Student: How does a small helical binder grip a surface where acidic side chains lie beside exposed nonpolar ones? It has to cover the greasy parts without stranding a charge. The target is the UPF0235 protein H7X97_09920 from Verrucomicrobiota.

Target sequence: MFSFLQSHPDGVYLTVKVQPRSSSNQIGAPIGNALKIKVTAPPVDSAANQAVIEILSRRLDCPKSMIRLVNGQTSRIKTVYIQEFTVEMVVERLNLKAGPDSDEVPKETGGR

Starting minibinder, 64 residues: SAIRRFLERMKRRLAERPEISEETKARYANQRAEHLGGGLISVERAERMFRMFERFYAEKAAAQ

Predicted structure:
């Protein structure tokens, strides 16, 4: 469905791109192979990692313990694992618009 | 077997939820059977996932 969501046997991997030093913590639009997440904290800090988990916990309406940062602890590109969710549940909770053209393989857009 | 008992219970519980489309029920059940049969998830994990799945659709139905 979305390239930044990957179904796995007991959960979903979600790839996010952190936009740091924003005015508020919020979920942004899909961009390339990632979902943009705006945070107020610097991106390389544990505060940014906690903000990502907290935003997702709130939007998914699930305990933070079900959301693990798997990769990208010091990177703007982070991968989280959301336990016990299906891709469909994540799409609904994050209010992602699922249309025919939203199933396309993402392309890189940076001047290639 | 524990896998077979879980799958039978899951299918029975799904049949009791008309708010979930038959397409969604079939897709979910097939995925759980495949992952359990392949040893990719435990029965305990599948039970927790199914409870989350049921809660999600129950909440969605109540909001309508």
């Amino acid at each position: 469905m979305f390239s930044f969501l990957q179904s796995h046997p007991d959960g979903v991997y979600l790839t996010v791109k952190v936009q740091p030093r924003s005015s508020s913590n919020q979920i942004g639009a899909p961009i390339g192979n990632a979902l943009k997440i705006k945070v107020t904290a610097p991106p390389v800090d544990s505060a940014a990692n906690q903000a990502v988990i907290e935003i997702l916990s709130r939007r998914l309406d699930c305990p933070k313990s079900m959301i693990r940062l798997v990769n990208g602890q010091t990177s703007r590109i982070k991968t989280v694992y959301i336990q016990e969710f299906t891709v469909e549940m994540v799409v609904e909770r994050l209010n992602l618009k699922a249309g025919p053209d939203s199933d396309e393989v993402p392309k890189e857009t940076g001047g290639r | 077997s524990a896998i077979r008992r879980f799958l039978e219970r899951m299918k029975r519980r799904l049949a009791e939820r008309p708010e979930i489309s038959e397409e969604t029920k079939a897709r979910y059940a097939n995925q759980r059977a495949e992952h359990l049969g392949g040893g990719l998830i435990s029965v305990e994990r599948a039970e927790r996932m199914f409870r989350m799945f049921e809660r999600f659709y129950a909440e969605k139905a109540a909001a309508q």

Tutor: The site offers the target's Pro9, Asp10, Glu84, Phe85 and Thr86 in loops, and Glu88, Met89, Glu92 and Arg93 on a helix. The binder faces it with helices 2 and 3 and their connecting loop. Every structure and binding effect here is computed, not measured. Each mutant is made from, and compared with, the best design so far, the baseline.

Student: On the binder, Arg32 in helix 2 grazes the target's Pro9, and Arg48 in helix 3 forms a salt bridge with target Glu84. Does changing both arginine 32 and arginine 48 to glutamate hurt binding?

Tutor: Yes, predicted binding suffers, and no reliable pose emerges. Placing a carboxylate opposite Glu84 plausibly turns attraction into repulsion, though either mutation could be responsible.

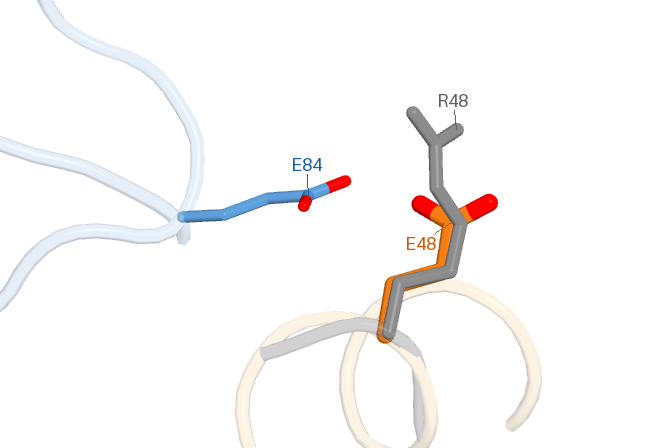
Arginine 48 to glutamate, overlaid near target Glu84, with the old side chain gray, the new one orange and target residues blue. Throughout, dashed lines are the polar contacts of just the one model drawn; only those that persist from model to model count as bonds in the text.

Student: Arg27, in the binder's helix 2, pairs with target Glu88. Any binding benefit from arginine 27 to tryptophan?

Tutor: None, it's a predicted liability, and the binder's placement becomes uncertain. A neutral indole cannot replace a salt bridge, which probably explains the loss.

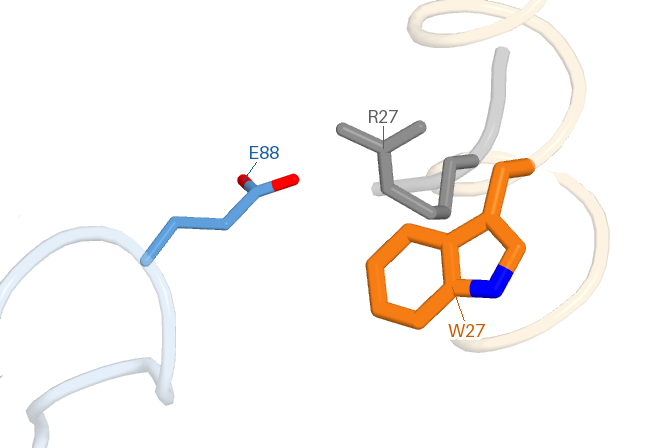
Arginine 27 to tryptophan, overlaid near target Glu88.

Student: In binder helix 3, Arg45 forms salt bridges with the target's Asp10 and Glu84 and hydrogen-bonds to its Gln83, while Met52 rests against its Met66, Phe85 and Met89. Is arginine 45 to glutamate with methionine 52 to glutamine worse than the baseline?

Tutor: Yes, it's predicted to be worse, with no dependable pose. Reversing a charge between two acids could hurt, as could putting an amide against a nonpolar patch. This mutant can't separate the two.

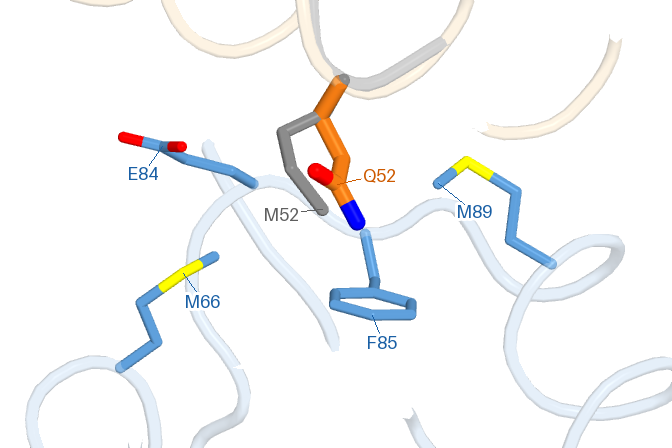
Methionine 52 to glutamine, overlaid near target Met66, Glu84, Phe85 and Met89.

Student: The binder's loop residue Ile41 lies against target Pro9 and Asp10. Would you expect isoleucine 41 to tryptophan, plus arginine 32 to glutamate at the fringe of Pro9, to destabilise the complex?

Tutor: Yes, the complex is likely destabilised, and its geometry is unclear. Tryptophan may be too bulky there, or the added acid may suit this acidic site poorly.

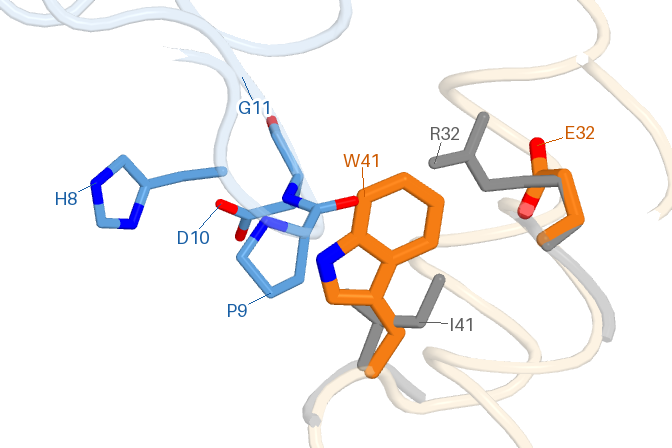
Isoleucine 41 to tryptophan and arginine 32 to glutamate, overlaid near target His8, Pro9, Asp10 and Gly11.

Student: At that same contact with Pro9 and Asp10, should I worry about isoleucine 41 to leucine?

Tutor: No, it's predicted to enhance binding, and it becomes the baseline. Leu41 keeps Asp10 but leaves Pro9, and the binder's Lys60 now meets target Glu92. Moving the side chain's branch point may let the binder settle more comfortably.

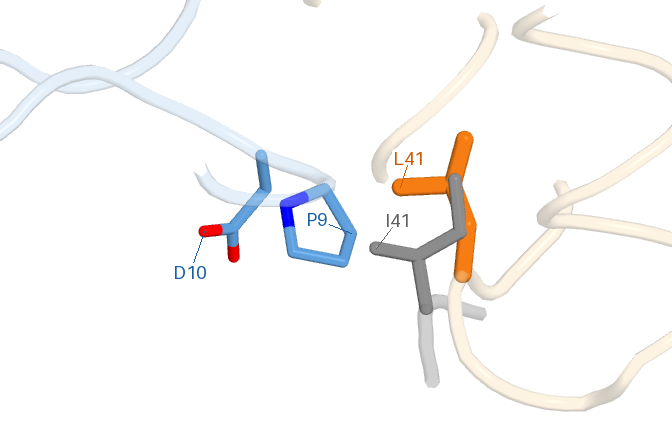
Isoleucine 41 to leucine, beside target Pro9 and Asp10.

Student: His35, in binder helix 2, sits against target Pro9. Before I put histidine 35 to tryptophan on the order sheet, does it hurt binding?

Tutor: Yes, modelled binding suffers, and the new contacts can't be trusted. Aromatic rings often pair well with proline, but this one may be too large for the space.

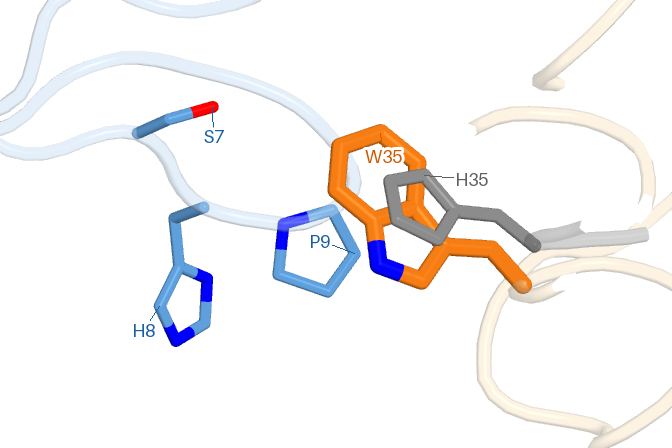
Histidine 35 to tryptophan, beside target Ser7, His8 and Pro9.

Student: Phe56, in binder helix 3, covers the target's Met89, Glu92 and Arg93. Any benefit from phenylalanine 56 to isoleucine?

Tutor: No predicted benefit, no harm, so the baseline keeps Phe56. Isoleucine reaches the same residues, suggesting that this contact doesn't require an aromatic ring.

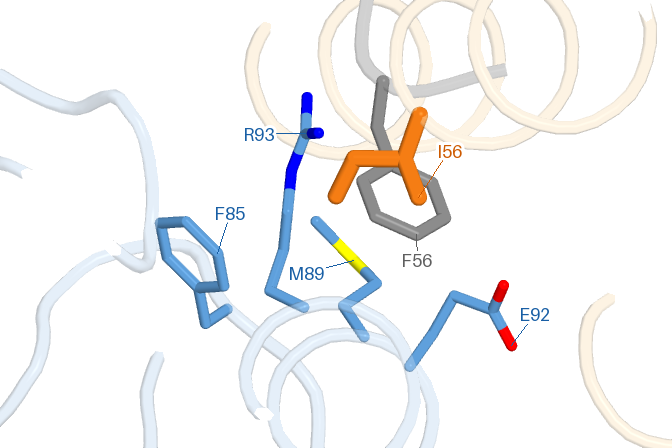
Phenylalanine 56 to isoleucine, beside target Phe85, Met89, Glu92 and Arg93.

Student: Back at the binder histidine on target Pro9, is the histidine 35 to arginine mutant worse than the baseline?

Tutor: Yes, far worse in the prediction, without a credible pose. Even near an acidic surface, a long, flexible cation is apparently a poor substitute for a compact ring against proline.

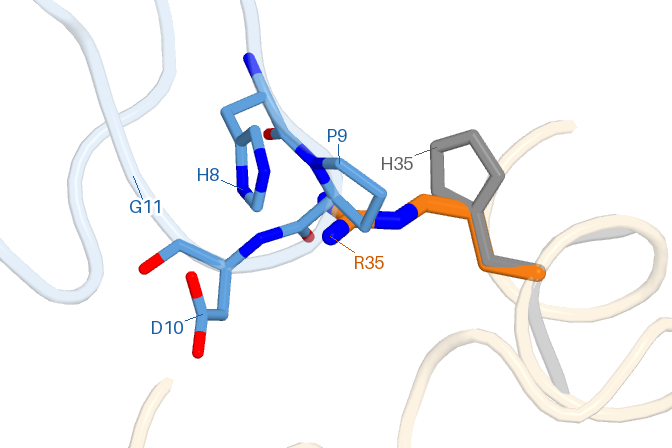
Histidine 35 to arginine, overlaid near target His8, Pro9, Asp10 and Gly11.

Student: Would you expect histidine 35 to asparagine with arginine 48 to glutamate to destabilise the complex? The old side chains meet target Pro9 and Glu84, respectively.

Tutor: Yes, a large destabilisation is predicted, and the arrangement is unresolved. Losing the ring and setting an acid against Glu84 may both contribute, in unknown shares.

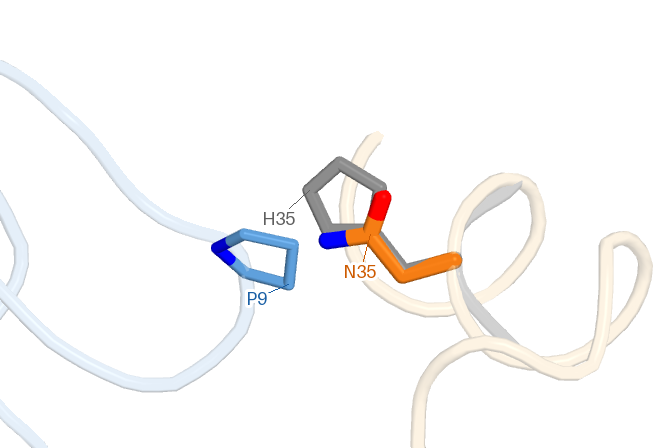
Histidine 35 to asparagine, overlaid near target Pro9.

Student: The binder's Leu41 touches target Asp10. Should I worry about leucine 41 to phenylalanine?

Tutor: Yes, binding is predicted to worsen, with no trustworthy placement. Together with the earlier tryptophan mutant here, this suggests that the loop position has little room for aromatic bulk.

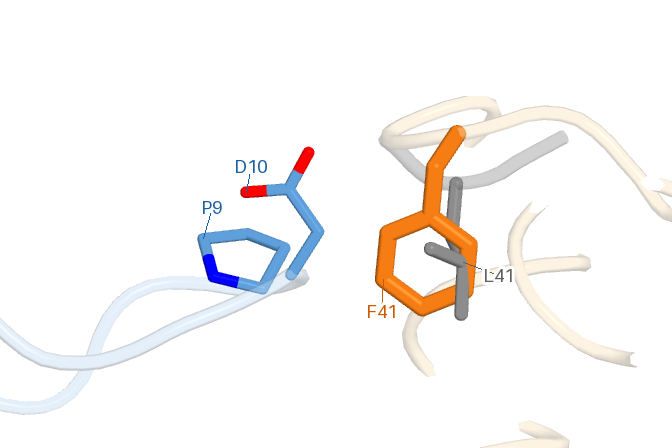
Leucine 41 to phenylalanine, overlaid near target Pro9 and Asp10.

Student: Does histidine 35 to valine, again at the binder's contact with target Pro9, hurt binding?

Tutor: Yes, computed binding suffers, and the pose is uncertain. Nonpolar character alone seems insufficient. Valine lacks histidine's flat face and reach, and it is a rather poor helix former.

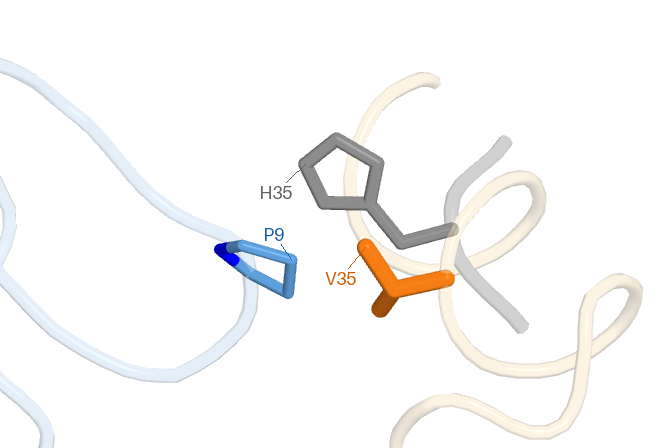
Histidine 35 to valine, beside target Pro9.

Student: Any benefit from phenylalanine 56 to methionine, where the binder's ring lies across target Met89, Glu92 and Arg93?

Tutor: None, it's modelled as a liability, leaving no reliable contacts to inspect. Since isoleucine is tolerated, the trouble may be methionine's flexibility, which makes it costlier to hold in place.

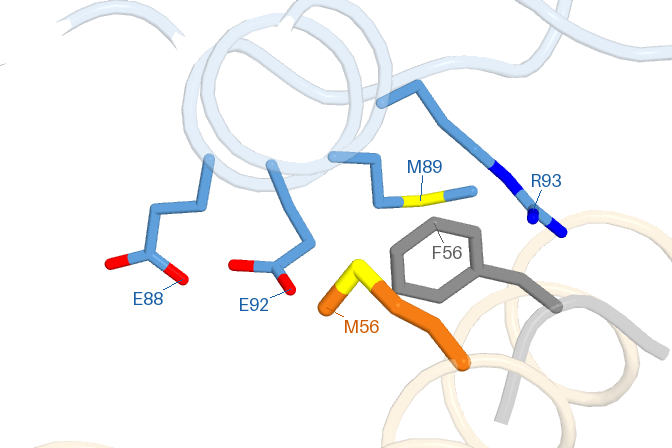
Phenylalanine 56 to methionine, beside target Glu88, Met89, Glu92 and Arg93.

Student: Tyr28, in binder helix 2, leans on target Thr86, and Phe56 still covers target Met89, Glu92 and Arg93. Is tyrosine 28 to phenylalanine with phenylalanine 56 to isoleucine worse than the baseline?

Tutor: No, it's predicted to be far better, and both mutations are carried forward. Phe28 keeps Thr86, while Ile56 adds target Phe85 to the old contacts. Elsewhere, binder Arg55 gains a salt bridge with target Asp61, and binder Met52 loses target Met66. Ile56 alone is neutral on the same baseline, so the gain points to Phe28, by itself or in combination. Perhaps removing the hydroxyl spares the cost of partly burying a polar group.

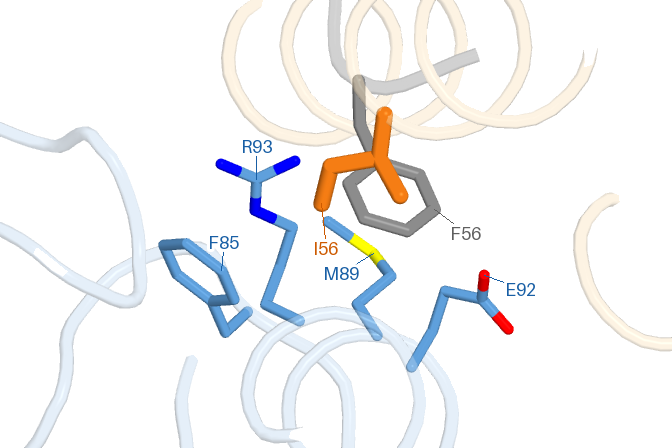
Phenylalanine 56 to isoleucine, with target Phe85, Met89, Glu92 and Arg93.

Student: Thr24, in binder helix 2, has no consistent contact with the target. Would you expect threonine 24 to valine to destabilise the complex?

Tutor: No, stability likely stays about the same, and the baseline keeps threonine. Valine makes no lasting contact either, which is presumably why it matters so little.

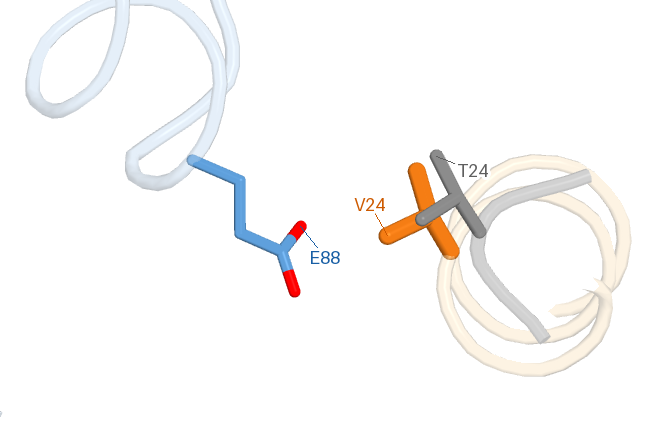
Threonine 24 to valine, with target Glu88.

Student: The binder's Met52 now rests on target Phe85 and Met89. Should I worry about methionine 52 to arginine?

Tutor: No, it's expected to enhance binding, and Arg52 joins the baseline. It keeps both contacts, regains target Met66, and engages target Glu84 through a salt bridge and a hydrogen bond to the backbone. Its hydrocarbon stem seems to do methionine's job while its charged tip satisfies the neighbouring acid.

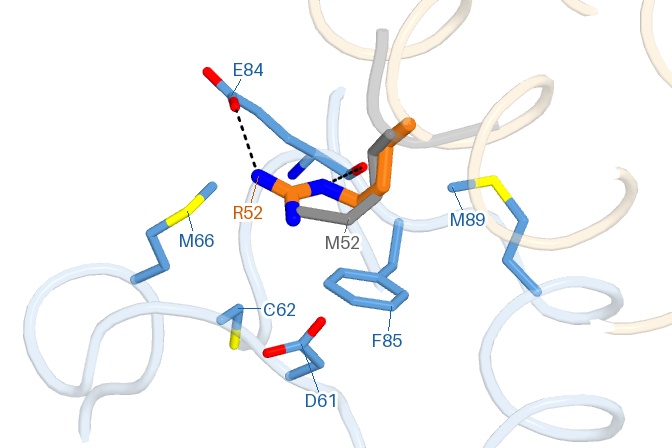
Methionine 52 to arginine, among target Asp61, Cys62, Met66, Glu84, Phe85 and Met89.

Student: Binder Leu41 touches target Asp10, and Phe53 in binder helix 3 touches target Met89. Before I order leucine 41 to isoleucine with phenylalanine 53 to leucine, does the pair hurt binding?

Tutor: No, the prediction is essentially neutral, so neither is kept. Ile41 touches both Pro9 and Asp10, Leu53 holds Met89, and binder Phe28 also reaches Met89. Leucine's earlier advantage at 41 may be offset here or depend on context; the contacts don't settle it.

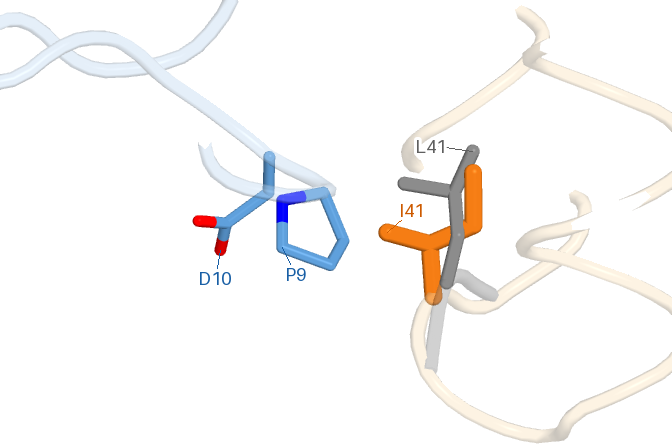
Leucine 41 to isoleucine, beside target Pro9 and Asp10.

Student: Gln31, in binder helix 2, only brushes target Thr86, while binder Arg52 engages target Met66, Glu84, Phe85 and Met89. Any benefit from glutamine 31 to phenylalanine with arginine 52 to glutamine?

Tutor: None, the pair is a predicted liability. Phe31 reaches target Ser7, His8 and Pro9, and the binder's Phe28 and Leu41 pick up Met89 and Pro9, respectively. Gln52 retains Phe85, Met89 and the backbone hydrogen bond, but loses Met66 and the salt bridge. Binder Arg55 also comes close to the target's like-charged Arg93. The electrostatic costs may outweigh the added packing, although neither mutation is isolated.

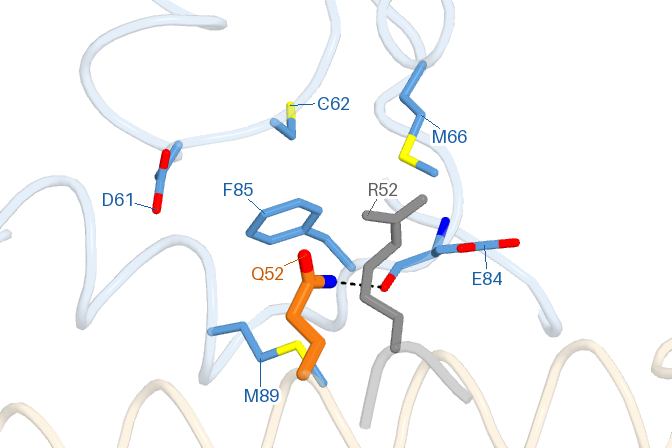
Arginine 52 to glutamine, among target Asp61, Cys62, Met66, Glu84, Phe85 and Met89.

Student: Which design comes out best overall?

Tutor: The one carrying Phe28, Leu41, Arg52 and Ile56. It is predicted to bind far better than the start, and its interface is modelled with confidence.

Its sequence: SAIRRFLERMKRRLAERPEISEETKARFANQRAEHLGGGLLSVERAERMFRRFERIYAEKAAAQ

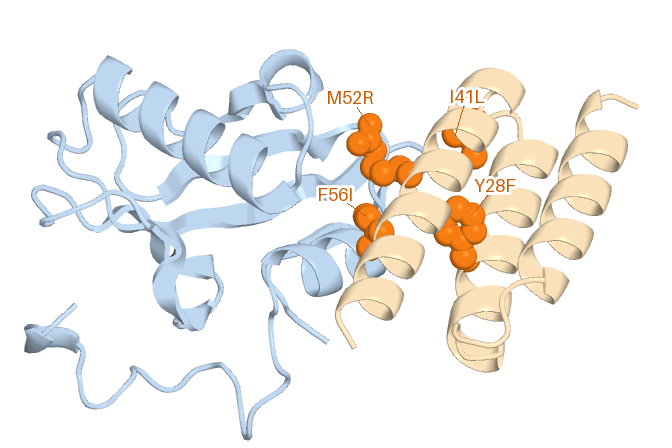
The whole final complex, with the target pale blue, the binder pale orange and side chains that differ from the start as orange spheres.

Student: So what does this target want from a binder?

Tutor: The predictions favor positive charges placed where they can reach the target's acids: binder Arg27 at Glu88, Arg45 at Asp10 and Glu84, and Arg48 and Arg52 at Glu84. Position 52 suits a side chain that can both pack and pair charges. Binder Lys60 and Glu59 add salt bridges to target Glu92 and Arg93, though no mutant tests them.

They also favor closely fitted packing: histidine at binder position 35 against target Pro9, leucine at 41 against Asp10, phenylalanine at 28 against Thr86, and isoleucine at 56 over Phe85 and Met89. The binder's Leu40, Met49 and Phe53 fill out that surface.

They argue against replacing His35, giving up the salt bridge at 27, aromatic bulk at 41 and methionine at 56. Acids at 32, 45 or 48 and glutamine at 52 also look unfavorable, although that evidence comes only from paired mutations.